# Side-chain replacements in a minibinder against UPF0102 protein FMM68_12145

The target is UPF0102 protein FMM68_12145 from Clostridia.

Target sequence: MDTKQIGEFGERAAGKYLADKGYRIIRYNFRLKMGEVDIIAQKDSCIVFVEVKTRKNNLFGEPSEYVNRNKQMRIRKAAACYTDIINNDVRFDVIEVFYEQRGAEMAVKKINHIENAF

Starting binder: MKFSKEEKKALRFAYEILDELYKLYDYLSEDKREYYSEFFSFLFAKLQKNPKNFKFYYKVFIEAFQELIEEVEEEQ

Predicted complex (target, then binder):
């Protein structure tokens, strides 16, 4: 099991969580030269740019502290280039997906959704 | 779609930054100069056209300017 597979699992889990909460998933893995966003979603008139963190445990402190300034700037730059925000509010969230591994498969243990993380 | 007094002040400041950028580009590689030139022009256009999200685009504009200053300082 590699880091890429873990990340893809986390992103899909975060997407399902958001959909179950009434968000419409617009896009996964929006990437530009200057920045990237894991998930772009919408609820009502708000476009939400989401950083997904996939973790096996929570030993490393506060969720918002793991999105450093450079990463935040890259996400904001990518969001600035997204064309559909003209008539919408903009929000930046973090979703932590805590997983457990059962043999070759992974299961979601807990999801922590931090609205307006930065 | 009208800008507030504070937003008009911010636009004038952003324009002043844009007008001064060429003084800083001489300290950058050609690729970085092209990147910042294009990105600042793009951001300023967004600022002028989008009063609803003015605060967001202005934040990105100022962050990009801070990034440029740090790049110039590192080249010294």
């Amino acid at each position: 099991m590699d880091t890429k597979q873990i990340g893809e699992f986390g992103e899909r889990a975060a997407g399902k969580y958001l959909a179950d909460k009434g968000y419409r998933i617009i896009r996964y893995n929006f990437r530009l030269k200057m920045g990237e966003v894991d998930i772009i979603a919408q609820k009502d008139s708000c476009i939400v740019f989401v950083e997904v963190k996939t973790r096996k445990n929570n030993l490393f402190g506060e969720p918002s502290e793991y999105v450093n300034r450079n990463k935040q700037m890259r996400i904001r730059k990518a969001a600035a280039c997204y064309t559909d925000i003209i008539n919408n509010d903009v929000r930046f969230d973090v979703i932590e997906v805590f997983y457990e591994q059962r043999g070759a498969e992974m299961a979601v243990k807990k999801i922590n959704h931090i609205e307006n993380a930065f | 779609m009208k800008f507030s007094k504070e937003e008009k002040k911010a636009l004038r400041f952003a324009y002043e930054i844009l007008d001064e950028l060429y003084k800083l580009y001489d300290y950058l590689s050609e690729d970085k100069r092209e990147y910042y030139s294009e990105f600042f022009s793009f951001l300023f256009a967004k600022l002028q056209k989008n009063p609803k999200n003015f605060k967001f685009y202005y934040k990105v504009f100022i962050e990009a300017f801070q990034e440029l200053i740090e790049e110039v300082e590192e080249e010294q």

All structures and changes in binding described here are computed, and none has been checked by measurement.

## Helix 3 and the loop before it

Carrying K46->L/K59->Q, the binder is predicted to bind less well than the running best, which for now is the starting design. In helix 2, leucine only grazes the target's A80, as K46 did. In helix 3, K59 lies against the target's R76 despite their shared positive charge. Glutamine removes that repulsion but most of the contact too, and the binder's F42 loses the target's A80. The lost packing may outweigh the electrostatic relief.

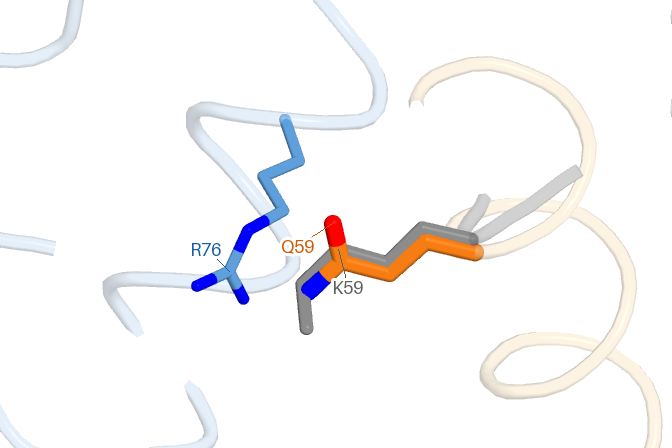
K59->Q beside the target's R76, with the old side chain in gray, the new one in orange and target residues in blue. In every panel, a dashed line is a polar contact in that particular model; the text counts only contacts that most of the models share.

Note: Y35->K/N53->S is expected to weaken the complex greatly. The mutant has no reliable placement on the target, so only the old contacts offer clues. Y35, in helix 2, rests on the target's M34 and hydrogen-bonds to its K77, where a lysine would bring like charges together. The binder's loop residue N53 hydrogen-bonds to the target backbone at I85 and N88, which serine may be too short to reach.

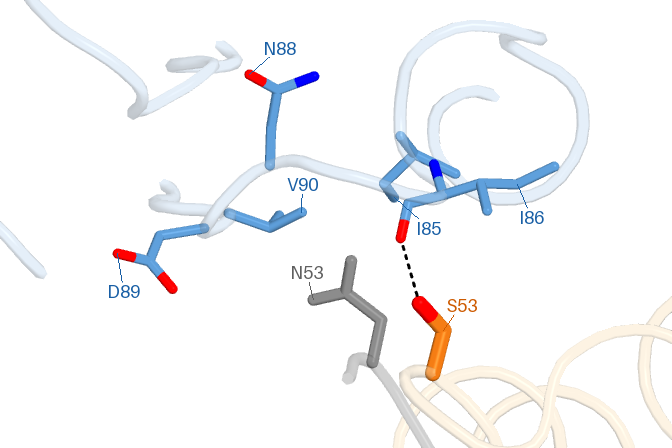
N53->S with the target's I85, I86 and N88.

K52->I/K59->Q seems to diminish predicted affinity. K52, in the binder's loop, runs along the target's N87, N88 and D89 and forms a salt bridge with D89. Isoleucine cannot pair with an acid and merely brushes the target's I86 and N87. Q59 keeps its contact with the target's R76 this time, making the missing salt bridge the likelier cause.

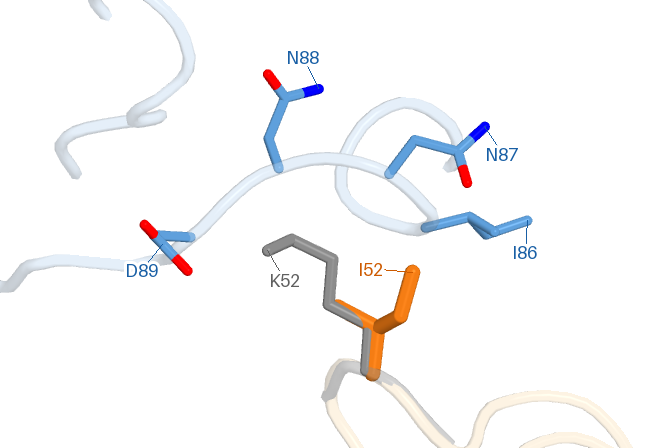
K52->I with the target's I86, N87, N88 and D89.

N50->L/K59->Y appears very detrimental to predicted binding, and no dependable complex emerges. The loop residue N50 has only a glancing contact with the target's I86, while K59 lies against the target's R76. Tyrosine can stack with arginine, but its ring may not fit here, and leucine may disturb the loop's shape. The two effects cannot be separated.

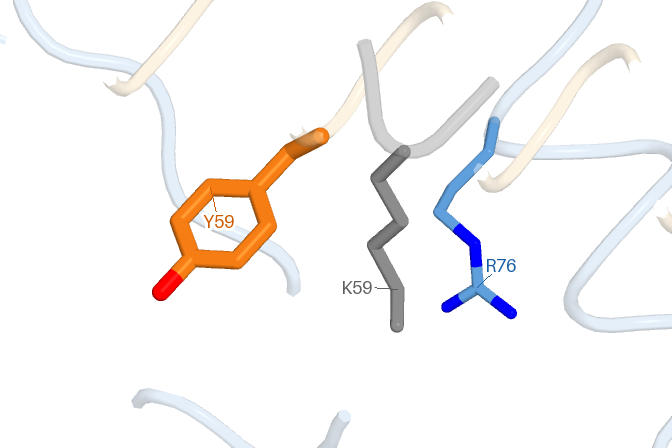
K59->Y beside the target's R76, with the mutant laid onto the earlier design's pose.

Carrying Y57->I/K59->N, the binder is about unchanged in predicted binding relative to the running best. Y57, in helix 3, covers the target's A80 and I85, but neither new side chain keeps a lasting contact, and the binder's F42 also leaves A80. Helix 2 may compensate, as Y35 gains the target's K33 and F39 gains the target's M34 and C81. The starting design stays the running best.

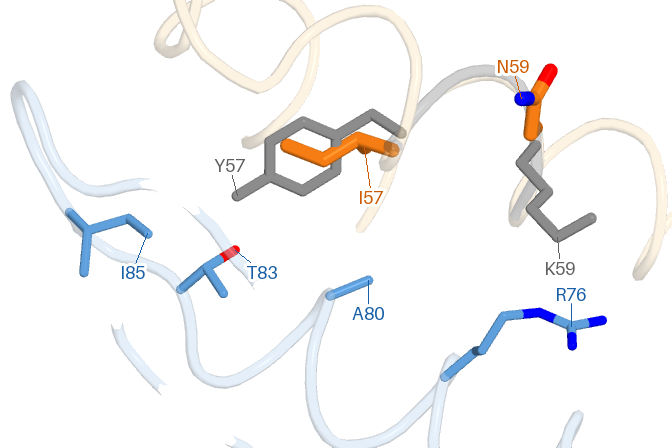
Y57->I/K59->N with the target's R76, A80 and I85.

## Around the target's helix, from M73 to I86

Note: D19->K/N50->S is expected to weaken the complex severely, leaving the binder's position uncertain. D19, in helix 1, has no persistent contact with the target, and N50 only skims the target's I86. The contacts do not explain the result, though the charge reversal might affect the binder's own fold.

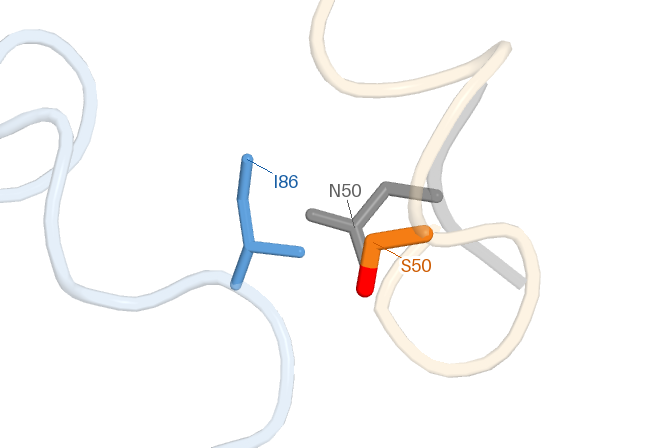
N50->S beside the target's I86.

F42->L/Y57->L seems to leave predicted affinity roughly intact. Of its earlier target partners, position 42 keeps C81 but loses A80, while position 57 keeps A80 but loses I85. The binder's K59 leaves the target's R76, and Y35 and F39 again gain contacts with the target's K33, M34 and C81. Neither aromatic ring looks essential, but the mutant is not carried forward.

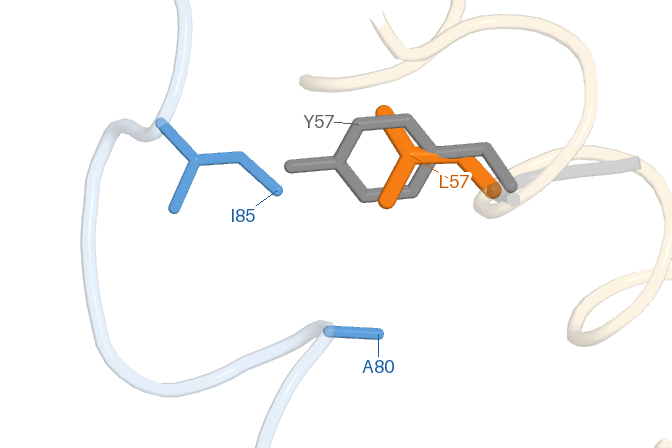
Y57->L with the target's A80 and I85.

K46->E/K59->Q appears highly detrimental to predicted binding, with no trustworthy docking. Q59 also occurs in two milder setbacks, so suspicion falls on E46. The original K46 just reaches the target's A80, and a carboxylate may be poorly accommodated beside that nonpolar surface.

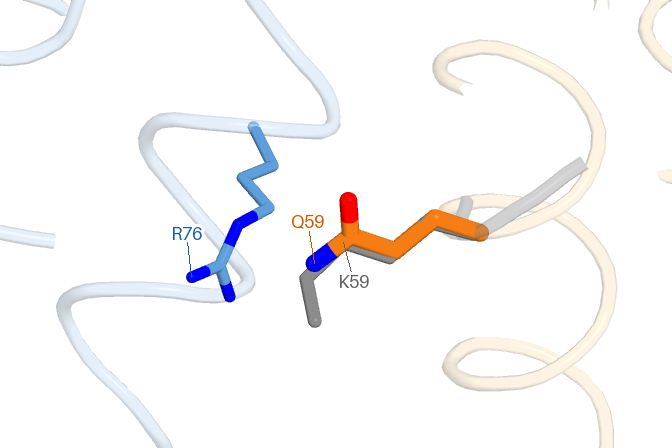
K59->Q beside the target's R76.

Carrying E63->R/E67->N, the binder is predicted to be badly impaired relative to the running best and finds no well-defined position. Both helix 3 glutamates lie against the target's M73. E63 forms a salt bridge with the target's R76, and E67 with its K77. The replacements remove both acids and face this basic patch with another positive charge, a plausible reason for the loss.

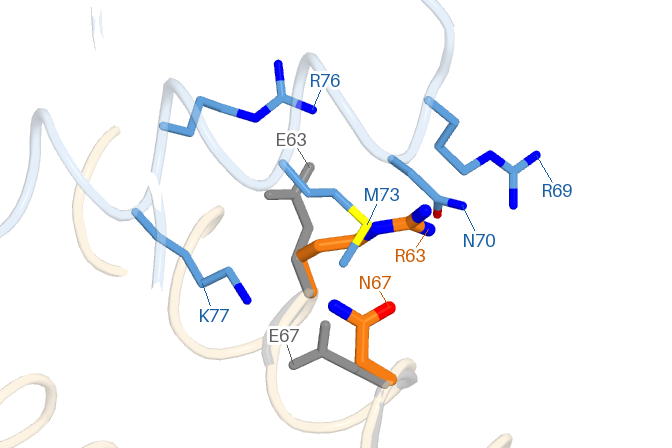
E63->R/E67->N with the target's M73, R76 and K77, with the mutant laid onto the earlier design's pose.

## Contacts with the target's M34, C81 and I85

Note: Y35->T/N53->L is expected to weaken the complex sharply, and the model cannot place it with any certainty. Threonine is probably too short to reproduce Y35's contacts with the target's M34 and K77. Leucine has no side-chain amide to make N53's hydrogen bonds to the target backbone. Either loss could be responsible.

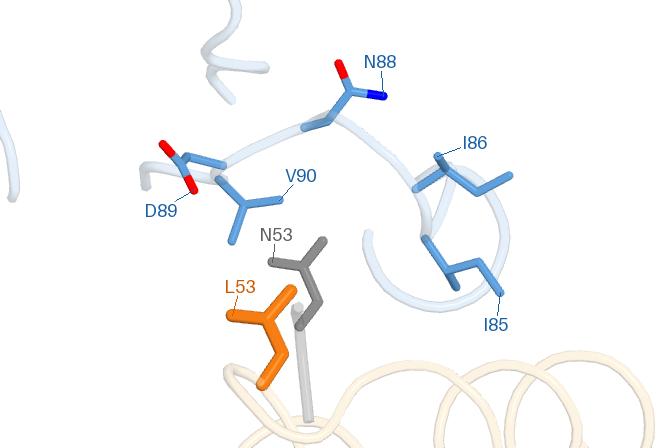
N53->L with the target's I85, I86 and N88.

Y35->W/F56->V seems to diminish predicted affinity drastically, again without a settled complex. F56, in helix 3, nestles among the target's R76, A79, A80, I85 and F92, and valine would probably leave much of that largely hydrophobic pocket empty. Tryptophan also adds bulk at position 35 and lacks the tyrosine hydroxyl, so it may share the blame.

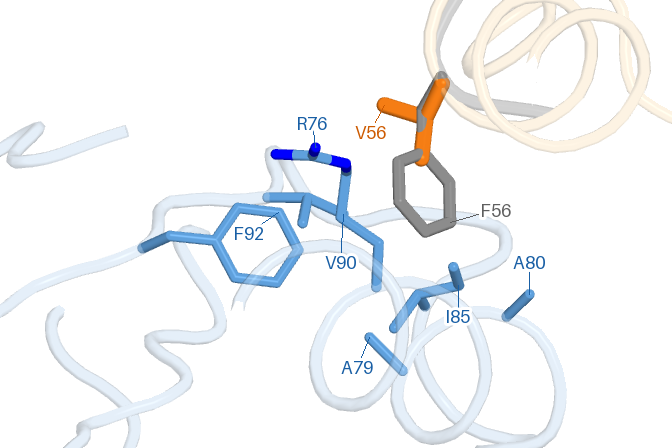
F56->V with the target's R76, A79, A80, I85 and F92, with the mutant laid onto the earlier design's pose.

F42->E/N50->L appears strongly detrimental to predicted binding. Where F42 covers the target's A80 and C81, glutamate keeps only a faint contact with C81, and L50 drifts from the target's I86. The binder's K59 and E67 lose their packing with the target's R76 and M73, respectively, and gains by Y35 and F39 do not make up for it. Since leucine is tolerated at 42, a charge on this nonpolar patch is a likely problem, although L50 may contribute.

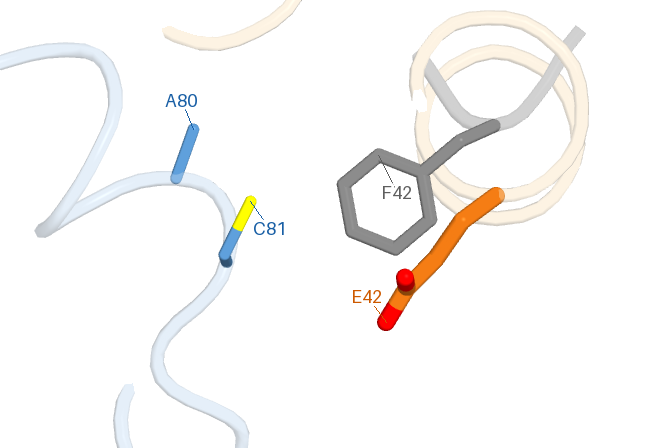
F42->E with the target's A80 and C81.

Carrying N53->A/Y58->F, the binder is predicted to bind far less well than the running best, with no credible bound arrangement. Y58, in helix 3, makes no regular contact with the target and loses only a hydroxyl. Alanine, however, removes N53's hydrogen bonds to the target backbone at I85 and N88. This points to the asparagine as important, although it is not replaced on its own.

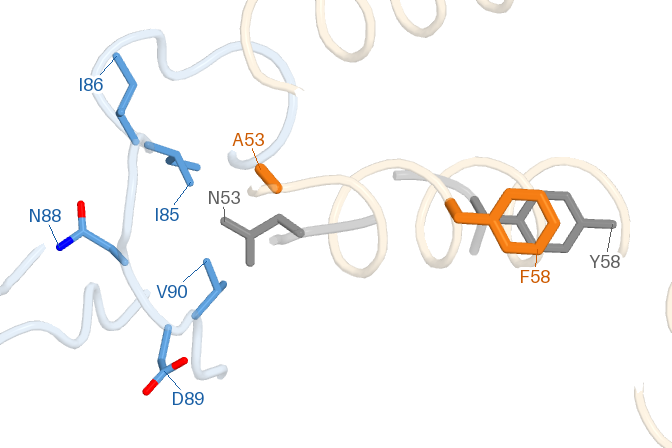
N53->A/Y58->F with the target's I85, I86 and N88.

## The loop beside the target's I86

Note: N50->S/A64->T is expected to strengthen the complex. S50 brushes the target's I86 just as asparagine did. In helix 3, A64 has no lasting contact, whereas the larger threonine just reaches the target's K77. These small differences do not clearly explain the gain, but the result suggests that D19->K was the trouble in the earlier S50 mutant. Both replacements are kept in the new running best.

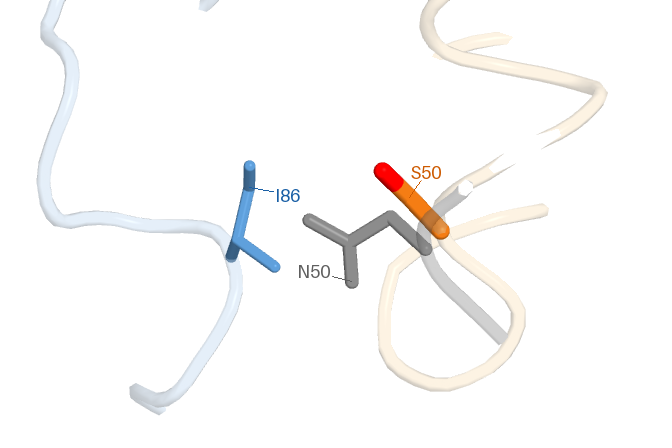
N50->S next to the target's I86.

K46->Q/P51->L seems to cut predicted affinity steeply, and the binding geometry becomes uncertain. In the running best, K46 lightly contacts the target's I86 and P51 has no stable partner on the target. Contacts therefore say little. Proline restricts the backbone, so replacing it may loosen the loop that presents the binder's K52 and N53.

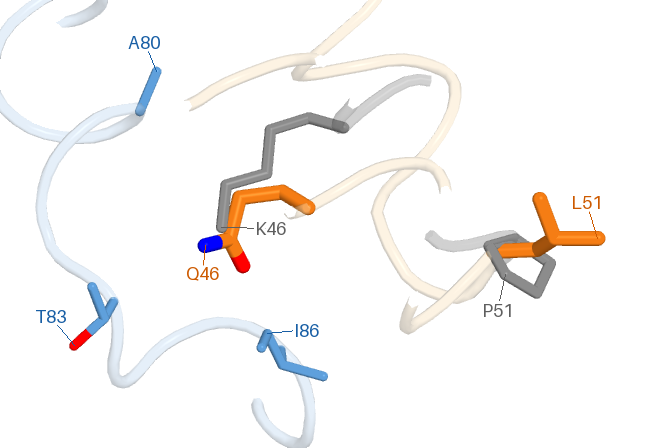
K46->Q/P51->L with the target's A80, T83 and I86.

## Helix 2, from the target's K33 to its C81

Y35->W/F39->K appears very harmful to predicted binding, and no convincing complex forms. F39 lies against the target's M34 and the side chain of its K77. Lysine would trade that hydrophobic surface for a positive charge next to another. W35, which cannot copy Y35's hydroxyl hydrogen bond, is also present in an earlier large loss, so F39->K cannot take all the blame.

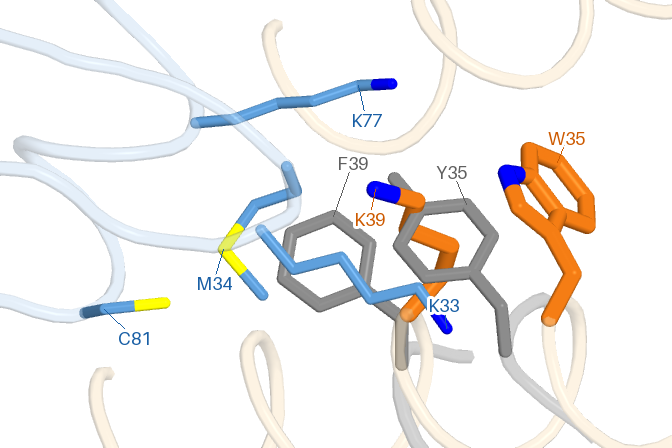
Y35->W/F39->K with the target's K33, M34, K77 and C81, with the mutant laid onto the earlier design's pose.

Carrying Y35->E/Y57->I, the binder is improved in predicted binding relative to the running best. E35 gives up the hydrogen bond to the target's K77 but lies along its K33 and M34. I57 keeps the target's I85 and lets go of A80. Nearby, the binder's Y36 gains the target's M34, F39 gains C81, and E38 forms a salt bridge with the target's K33. The binder's F42 leaves the target's A80, and K59 moves off R76, ending that like-charge approach.

So the tyrosine hydrogen bond is dispensable. An acid may suit this lysine-flanked site better than the lysine, threonine or tryptophan tried earlier, though every comparison involves a second replacement. E35 and I57 both enter the running best.

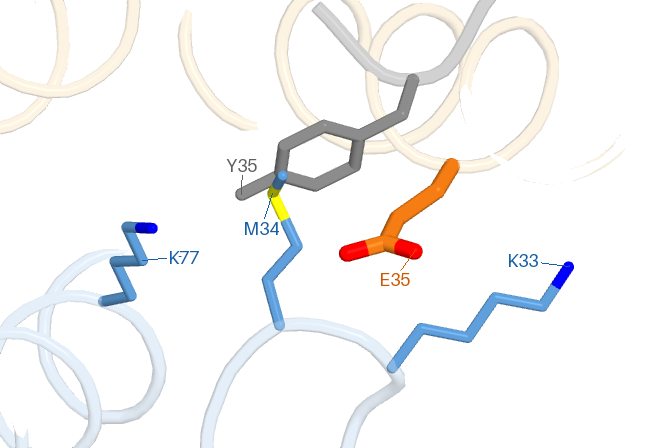
Y35->E with the target's K33, M34 and K77.

Note: F39->L/E67->K is expected to weaken the complex substantially. L39 still meets the target's M34 and K77 but no longer reaches C81. K67 loses the glutamate's salt bridge to the target's K77 and keeps no regular contact. The binder's L43, F56 and T64 also lose the target's A80, I85 and M34, respectively. A smaller side chain and a reversed charge together seem to loosen both helices' grip.

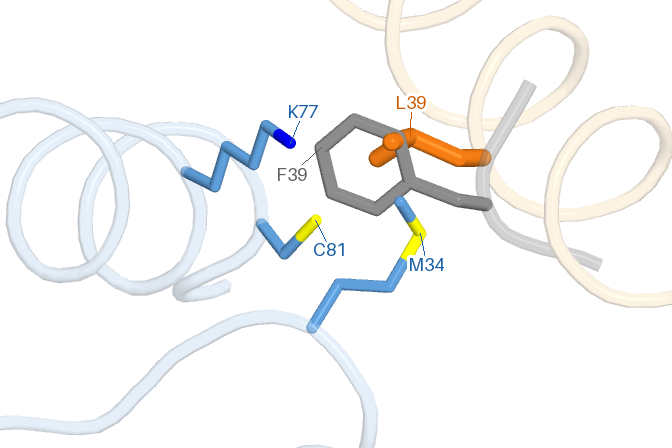
F39->L with the target's M34, K77 and C81.

F42->T/K46->Q seems to enhance predicted affinity. By now F42 only skims the target's C81, whereas the compact threonine sits against it. K46 lies on the target's C81 and I86. Glutamine keeps C81 and adds hydrogen bonds to the target backbone at A80 and Y82, which suits a neutral amide.

The binder's L43 also gains the target's C81, K49 gains I86, and S50 hydrogen-bonds to the backbone of that same isoleucine. Removing the ring may let helix 2 settle closer, though neither replacement is isolated. The result also points to P51->L as the problem in the earlier Q46 mutant. Both replacements are kept.

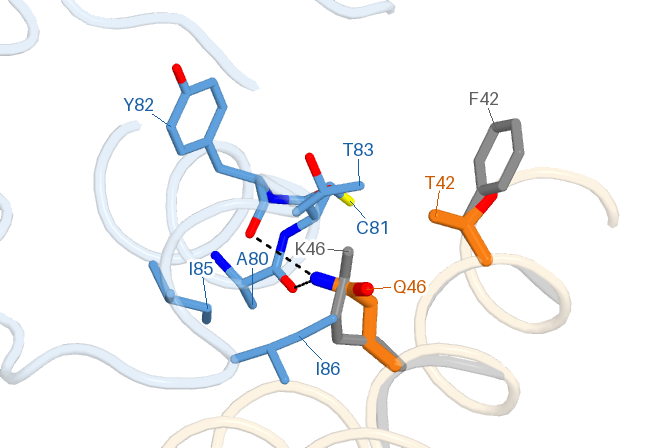
F42->T/K46->Q with the target's A80, C81, Y82 and I86.

## The whole interface

That mutant is the best design overall. It carries Y35->E/F42->T/K46->Q/N50->S/Y57->I/A64->T, is predicted to bind far better than the start, and has a confidently modelled interface.

Final binder: MKFSKEEKKALRFAYEILDELYKLYDYLSEDKREEYSEFFSTLFAQLQKSPKNFKFIYKVFIETFQELIEEVEEEQ

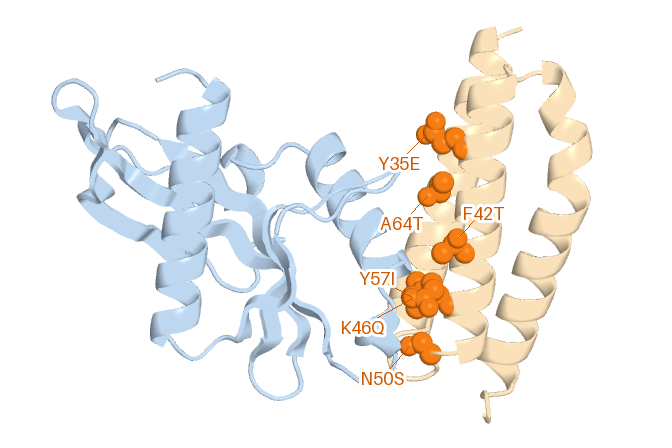
The final complex, with the target in pale blue, the binder in pale orange and side chains that differ from the start as orange spheres.

## What this target wants from a binder

The predictions favor a hydrophobic center, with the binder's F56 in the pocket formed by the target's R76, A79, A80, I85 and F92, and its F39 across the target's M34, K77 and C81. The binder's Y36, L43, I57 and V60 add packing around them. Rings are not needed everywhere: compact, uncharged side chains serve at 42 and 57, and T64 fits against the target's M34 and K77.

At the edges, the predictions favor complementary charges. The binder's E34, E35 and E38 face the target's K33, its E67 pairs with the target's K77, and its K52 pairs with the target's D89. The target backbone from A80 to N88 calls for neutral hydrogen-bonding groups, supplied by the binder's Q46, S50 and N53.

The models disfavor new positive charges at binder positions 35, 39, 63 and 67, acids at 42 and 46, smaller side chains at 39 and 56, and loss of P51, K52 or N53. Replacing the binder's K59 brings no predicted gain in any pairing tried. Because every mutant carries two replacements, these preferences for single positions remain inferences.